# An antibody Fv against a Eubacteriaceae helix-turn-helix domain

The binder covers a mostly helical surface of a helix-turn-helix domain protein from Eubacteriaceae. This surface mixes acidic, basic and nonpolar side chains, and takes in neighboring loops and part of a strand. The structures and changes in binding described here are all computed, not measured.

Target sequence: MKEKSPSVWDIITPMEAAELLHMSRNSIYKLIHSDNTFPAVQAGNKWLIYKAKIPDWFEQKMACKQRHV

Starting Fv: VH: EVQLQQSGADLVKPGASVKLSCTASGFSIYGYFMHWVKQRPEQGLEWIGRILAKYGSTKYDPKFQGKATITTDTSSNTAYLQLSSLTSEDTAVYYCASEENDTTIGMDYWGQGTSVTVSS VL: DIQMTQSPASLSASVGETVTITCRASGNIDFFLAWYQQKQGKSPQLLVYSASNLADGVPSRFSGSGSGTQYSLKINSLQPEDFGSYYCQHYSDEPYTFGGGTKLEIK

Computed backbone of the complex, before any changes:
């Protein structure tokens, strides 16, 4: 039995992120590989996503892309 | 050891509903996609749909929209497939399969299958 | 929705031969392709994931390859236990879909 350490960052998988963001598996992996500012790190053969950082990432993208009226 | 144990064979009448079960041991379904796959006699495999138990979110092949309903009960570590308005086209073996919440590996554990026969 | 075209539908071969089964996707699936083996009367078993990675316990005579829309499963030096049905499946987007299957029989 392994105890799971608490995570301040709220780590999720790419498929969990896709589910929450309403994206396909293809789209979330393209995002991770194409945008190095997306809050994801690679650990071995797995990607780890910092769920808690996703809102900050959206704010940065909105500032860069300018909002439409 | 990881195992998916499915409910026993069903013989049902047209127009009825059936609810199949798939109980996991060796892991919690909470962190998994639980899939259902149909195989008609002497035919290939058809993906029905899946549920991500952590969020209760489902996706279905359009062919099974309105036919299939996938649910889970995390307290019993069980996934369910309900099939409604049964016809002879629903006669098949139904498999459950698990996919770890890691998007690079496919369905790596399969149940033994449940035979459903729809007859008058 | 992405559809998988698997060929051939059936294949006869002798023990010791090498065979190749192919799948074509109707759209780019970016290596999100699995191969399953199903022996008569049994559940399917995962052979290959991510197009080319062997599942645990799968003999090295199996190999997967491909990219984009074209994928192959190769079985070198067939053994008696390799006869059965094989299915490809994409999992790049939902719905997942299987190829039509290939029945591999002893010649």
């Amino acid at each position: 039995m392994k105890e799971k350490s608490p995570s301040v960052w709220d780590i999720i998988t790419p498929m969990e992120a896709a589910e929450l963001l309403h994206m396909s598996r293809n789209s979330i992996y393209k995002l991770i590989h194409s945008d190095n500012t997306f809050p994801a790190v690679q650990a071995g053969n797995k990607w780890l996503i910092y769920k808690a950082k996703i809102p900050d990432w959206f704010e940065q993208k909105m500032a860069c892309k300018q909002r439409h009226v | 050891e990881v195992q998916l144990q499915q409910s026993g064979a069903d013989l049902v009448k047209p127009g009825a509903s059936v609810k199949l079960s798939c109980t996991a041991s060796g892991f919690s379904i909470y962190g998994y996609f639980m899939h259902w796959v149909k195989q008609r006699p002497e035919q290939g495999l058809e993906w029905i749909g899946r549920i991500l138990a952590k969020y209760g979110s489902t996706k279905y092949d359009p062919k099974f929209q309105g036919k299939a309903t996938i649910t889970t009960d995390t307290s019993s570590n069980t996934a369910y497939l309900q099939l409604s308005s049964l016809t002879s086209e629903d006669t098949a073996v139904y498999y459950c399969a698990s996919e770890e919440n890691d998007t690079t590996i496919g369905m790596d554990y399969w149940g033994q299958g449940t035979s459903v026969t729809v007859s008058s | 929705d992405i559809q998988m075209t698997q060929s051939p539908a059936s294949l006869s071969a002798s023990v010791g031969e090498t065979v190749t089964i192919t799948c074509r996707a109707s759209g780019n699936i970016d290596f999100f392709l699995a191969w399953y083996q199903q022996k008569q009367g049994k559940s399917p078993q995962l052979l290959v994931y991510s197009a080319s990675n062997l599942a645990d316990g799968v003999p090295s005579r199996f190999s997967g390859s491909g990219s984009g829309t074209q994928y192959s499963l190769k079985i070198n030096s067939l053994q008696p236990e390799d006869f059965g049905s094989y299915y490809c499946q994409h999992y790049s987007d939902e719905p997942y879909t299987f190829g039509g299957g290939t029945k591999l029989e002893i010649k």

H: and L: mark the binder's heavy and light chains, each numbered sequentially, while unprefixed residues belong to the target. Each trial is compared with the current lead, initially the starting Fv.

## 1. What does H:E99Q do in CDR-H3?

Result: Predicted binding is weaker. H:E99 forms a salt bridge with R25, and glutamine is similar in size but uncharged. The variant has no reliable pose, so the lost charge pairing is only a likely explanation.

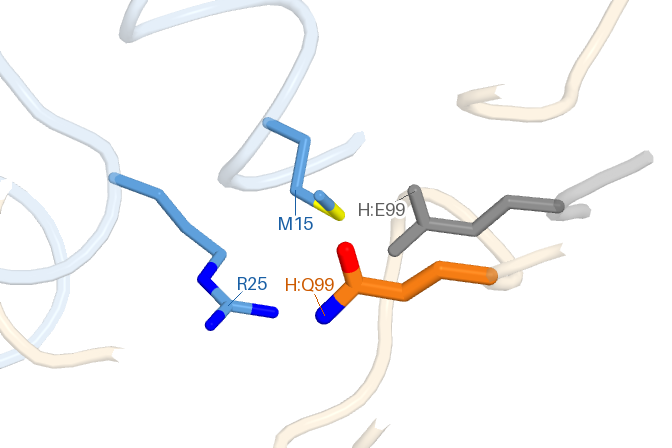
H:E99Q near M15 and R25, with the old side chain gray, the new one orange and target residues blue. Only one of the repeated predictions is pictured each time, with dashes for its possible hydrogen bonds; a bond that most other predictions lack is treated as absent in the text.

## 2. How does H:N101W+H:T103S fare?

Result: The ranking is about the same. In CDR-H3, H:N101 hydrogen-bonds to T13 and E16, while H:T103 lies against M15 and R25. One side chain grows and the other shrinks, but their new contacts cannot be modelled confidently.

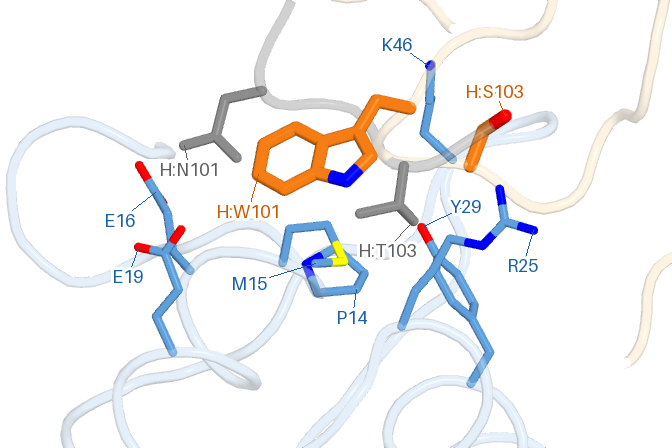
H:N101W+H:T103S with target residues including M15, E16 and R25.

## 3. What follows from H:L52K+H:E100D?

Result: Predicted affinity hardly changes. In CDR-H2, lysine replaces leucine's packing on E19 with a salt bridge and touches M15. H:D100 keeps the salt bridge to K46 and adds a backbone hydrogen bond to R25. However, the pose shifts, and H:R50 and H:S57 lose their bonds to E19, so gains and losses may cancel.

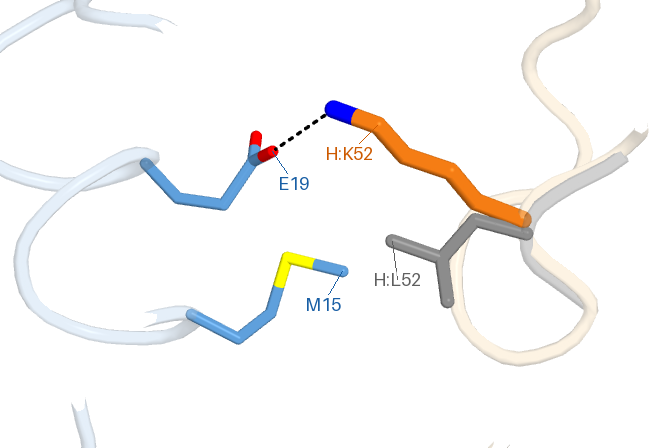
H:L52K beside M15 and E19, with the old binder laid onto the new pose.

## 4. What about H:T103W+L:S92Q?

Result: The calculation shows no clear preference. Tryptophan reaches a broad patch including P14, M15, I28, Y29 and I32. In CDR-L3, glutamine rests against N26 but loses the backbone hydrogen bond that serine makes there. A wider contact surface need not raise the ranking.

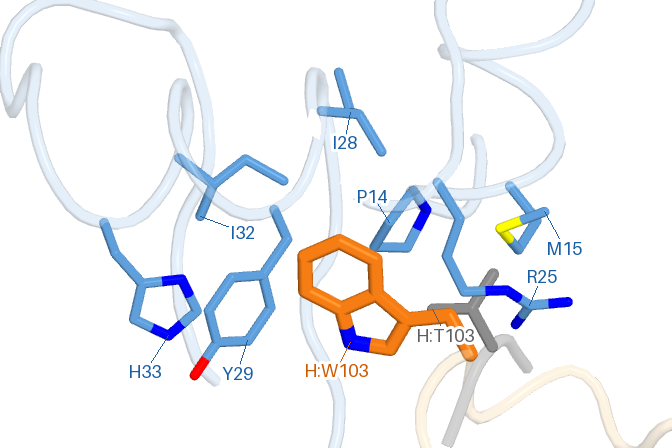
H:T103W among target residues including P14, M15, I28, Y29 and I32.

## 5. Does H:L52R+L:F32A change the ranking?

Result: The pair ranks worse. H:L52 sits against E19, and L:F32, in CDR-L1, against R25 and Y29. Alanine removes the aromatic ring, a plausible cost, but the new pose is uncertain and arginine may also contribute.

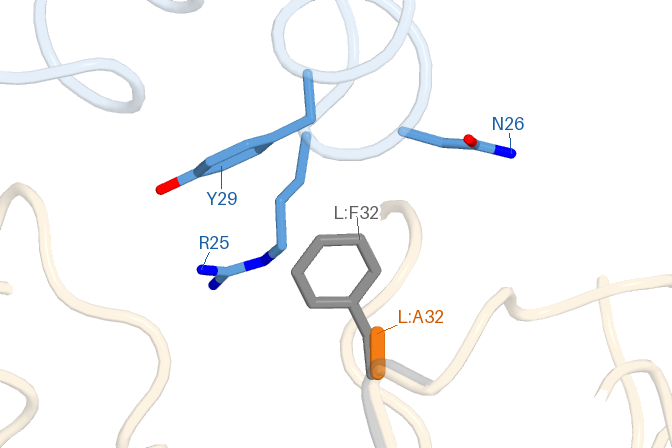
L:F32A near R25, N26 and Y29, with the variant laid onto the earlier design's pose.

## 6. What is the effect of H:S57D+H:T103S?

Result: Predicted binding stays about level. Aspartate puts a negative charge where H:S57 hydrogen-bonds to E19, and serine removes a methyl group from a residue touching M15 and R25. Repulsion from E19 might be expected, but no dependable pose shows how it is accommodated.

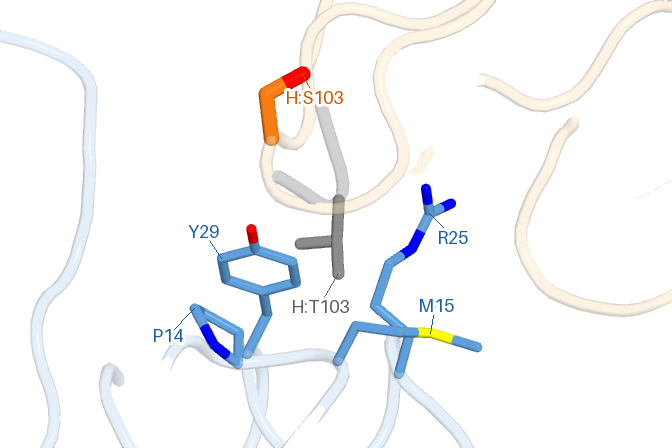
H:T103S with P14, M15, R25 and Y29.

## 7. How does L:F32I compare?

Result: The calculation disfavors it. Isoleucine is still hydrophobic, but lacks the flat ring that lies against R25 and Y29. This suggests that shape or aromatic character matters here, although the variant's contacts are unresolved.

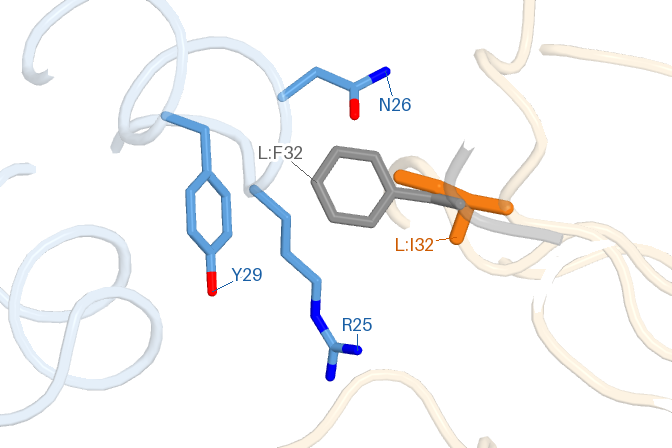
L:F32I beside R25, N26 and Y29.

## 8. What does H:Y55F+H:S57T do in CDR-H2?

Result: Predicted affinity is higher, and this becomes the current lead. Phenylalanine drops tyrosine's hydroxyl and touches E19 as well as E16 and L20. Threonine adds a methyl group while keeping the hydrogen bond to E19. Elsewhere, L:S92 gains a hydrogen bond to N26 as L:D30 loses one. Snugger packing may explain the gain, but neither mutation is tested alone.

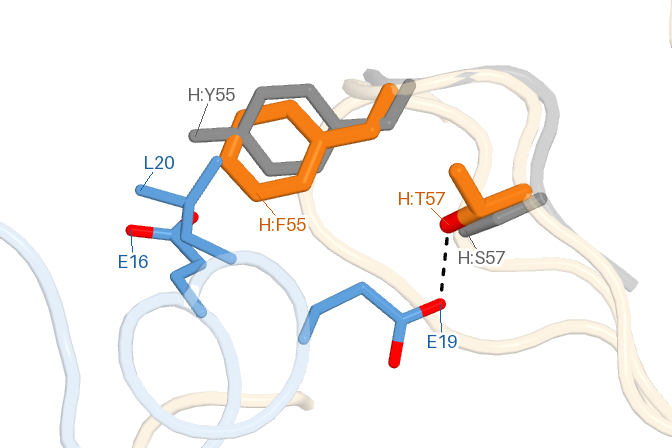
H:Y55F+H:S57T with E16, E19 and L20.

## 9. How does H:F33Q+L:F32Y fare?

Result: It ranks about level with the current lead. Glutamine in CDR-H1 preserves the contact with M15. Of phenylalanine's partners R25, N26 and Y29, tyrosine keeps only N26, and L:Y91 and L:S92 lose contacts with R25. New bonds from L:D30 to N26 and K30 may compensate.

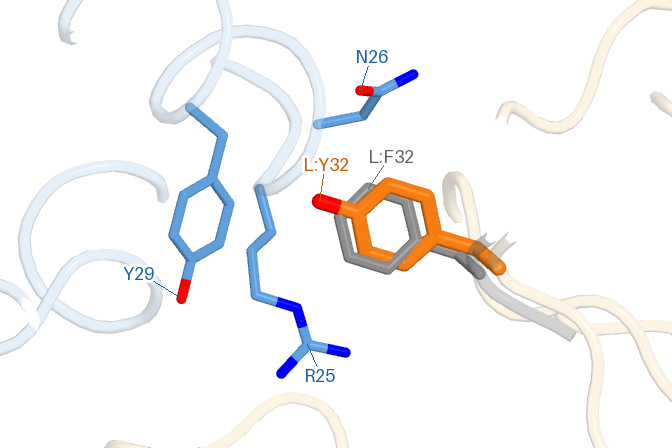
L:F32Y near R25, N26 and Y29.

## 10. What follows from H:R50I?

Result: Predicted binding is far weaker. H:R50, in CDR-H2, forms a salt bridge with E19 that the shorter, nonpolar isoleucine cannot make. No trustworthy pose emerges, but the size of the drop suggests that this arginine is an anchor.

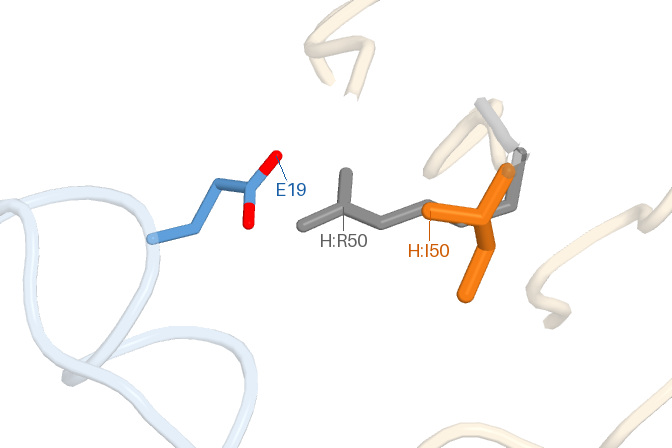
H:R50I near E19, with the variant laid onto the earlier design's pose.

## 11. What does L:D30A do in CDR-L1?

Result: The calculation favors it, so it joins the current lead. Aspartate and alanine both only graze N26, and the contacts do not explain the gain. One possibility is that a charge with no steady partner is costly at the interface edge.

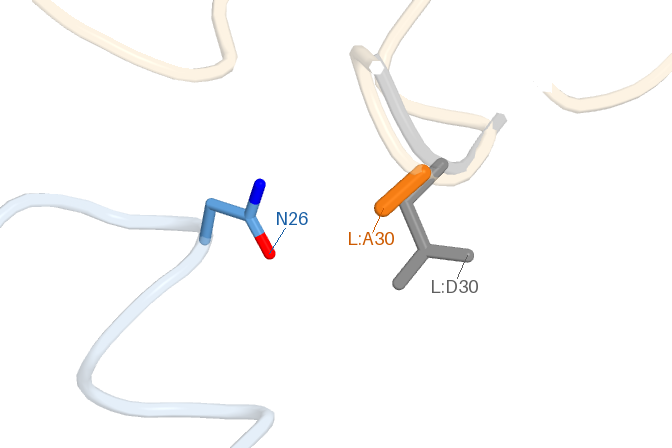
L:D30A beside N26.

## 12. What is the effect of H:R50N+L:F32S?

Result: Predicted affinity is much lower. Asparagine cannot reproduce the salt bridge to E19, and serine has no ring to lay against R25 and N26. The pose is uncertain and the effects cannot be separated, though both positions also suffer when mutated singly.

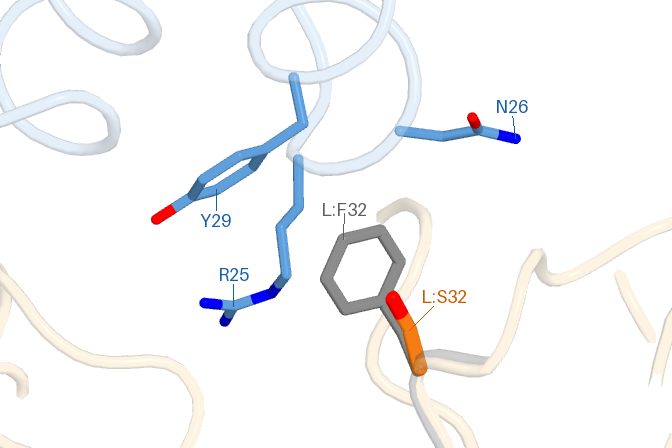
L:F32S near R25, N26 and Y29, with the variant laid onto the earlier design's pose.

## 13. Does H:D102H+L:A30S change the ranking?

Result: There is little predicted difference. In CDR-H3, histidine keeps aspartate's contact with T13 but gives up its salt bridge and packing with K46. Serine adds a hydrogen bond to N26, which may offset that loss.

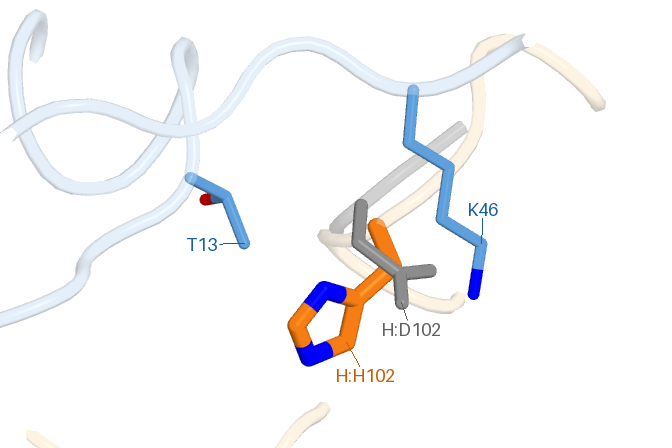
H:D102H with T13 and K46.

## 14. How does L:D93F compare?

Result: This variant ranks worse. In CDR-L3, aspartate touches and hydrogen-bonds to S24, whereas phenylalanine only touches it. A bulky, nonpolar ring probably suits this polar spot poorly.

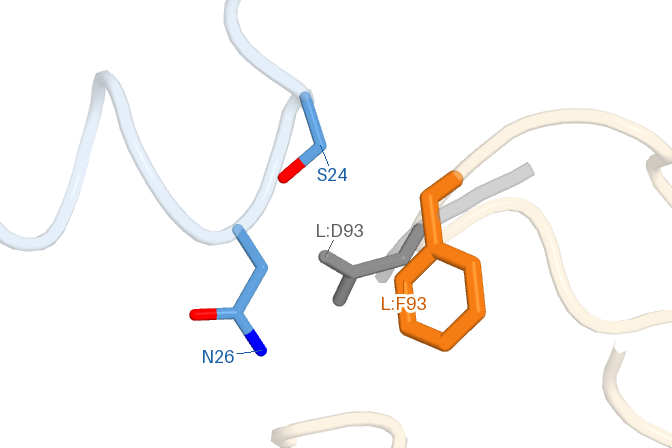
L:D93F near S24 and N26.

## 15. What about H:N101T+L:S92N?

Result: Predicted binding is stronger, and both mutations enter the current lead. H:T101 gives up E16 but keeps the backbone hydrogen bond to T13, adding a side-chain bond to T13 and a backbone bond to M15. L:N92 keeps the backbone bond to R25 and now bonds to the backbone of N26 through its side chain.

L:A30 settles against N26, while L:F32 leaves Y29 and L:D93 loses its hydrogen bond to S24, so that bond seems dispensable. A closer fit to the target's backbone may explain the gain, which belongs to the pair.

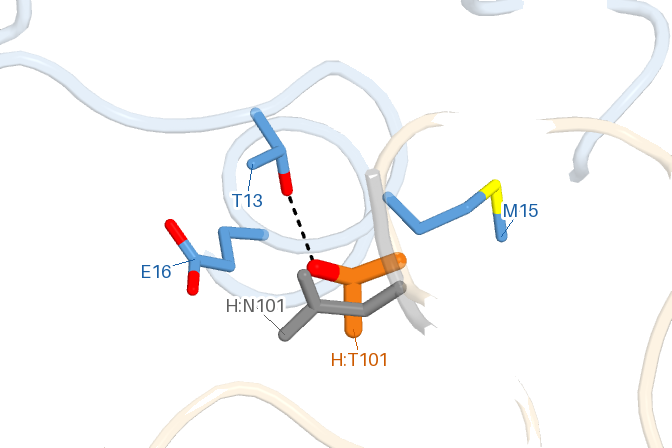
H:N101T with T13, M15 and E16.

## 16. How does H:Y30T+H:E100D fare?

Result: The calculation strongly disfavors it. Position H:30, in CDR-H1, has no steady target contact before or after. H:E100 has none in the current lead, while H:D100 gains a salt bridge to K46 and a backbone hydrogen bond to R25. These contacts do not explain the drop. H:E100D is tolerated in trial 3, but with a different partner mutation and background, so H:Y30T cannot be singled out.

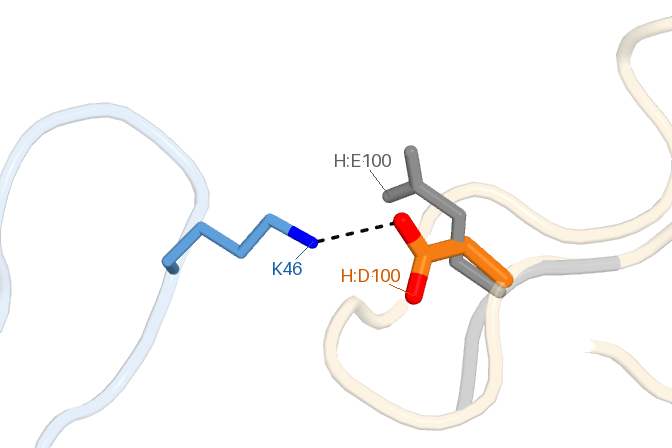
H:E100D near K46, with the old binder laid onto the new pose.

## What does this target want from a binder?

The best design carries H:Y55F+H:S57T+H:N101T+L:D30A+L:S92N. It ranks far better than the start, and its predicted interface is moderately confident.

Final Fv: VH: EVQLQQSGADLVKPGASVKLSCTASGFSIYGYFMHWVKQRPEQGLEWIGRILAKFGTTKYDPKFQGKATITTDTSSNTAYLQLSSLTSEDTAVYYCASEETDTTIGMDYWGQGTSVTVSS VL: DIQMTQSPASLSASVGETVTITCRASGNIAFFLAWYQQKQGKSPQLLVYSASNLADGVPSRFSGSGSGTQYSLKINSLQPEDFGSYYCQHYNDEPYTFGGGTKLEIK

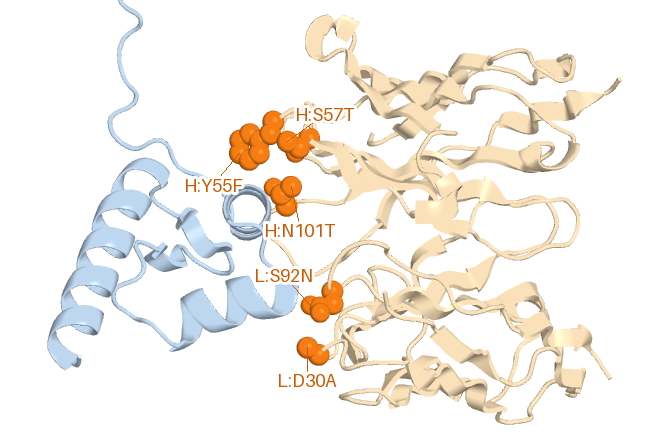
The final complex, with the target pale blue, the binder pale orange and side chains that differ from the start as orange spheres.

The predictions favor opposite charges at two anchors: arginine at H:50 for E19, and glutamate at H:99 for R25. An aromatic ring at L:32 suits the surface around R25 and N26. H:K54 with E16, H:D102 with K46, and L:Y91 and L:Y96 with R25 also line the modelled interface, though their individual worth is untested.

Around these, the calculation favors modest changes: phenylalanine at H:55 with threonine at H:57 over the E16–L20 helix, threonine at H:101 with asparagine at L:92 for hydrogen bonds to the target's backbone, and small, neutral alanine at L:30.

It argues against neutralizing either anchor, removing the ring at L:32, placing phenylalanine at L:93, or combining H:Y30T with H:E100D. Extra bulk at H:103 brings no predicted gain in the pairing tried, and new contacts alone are a poor guide to how a design ranks.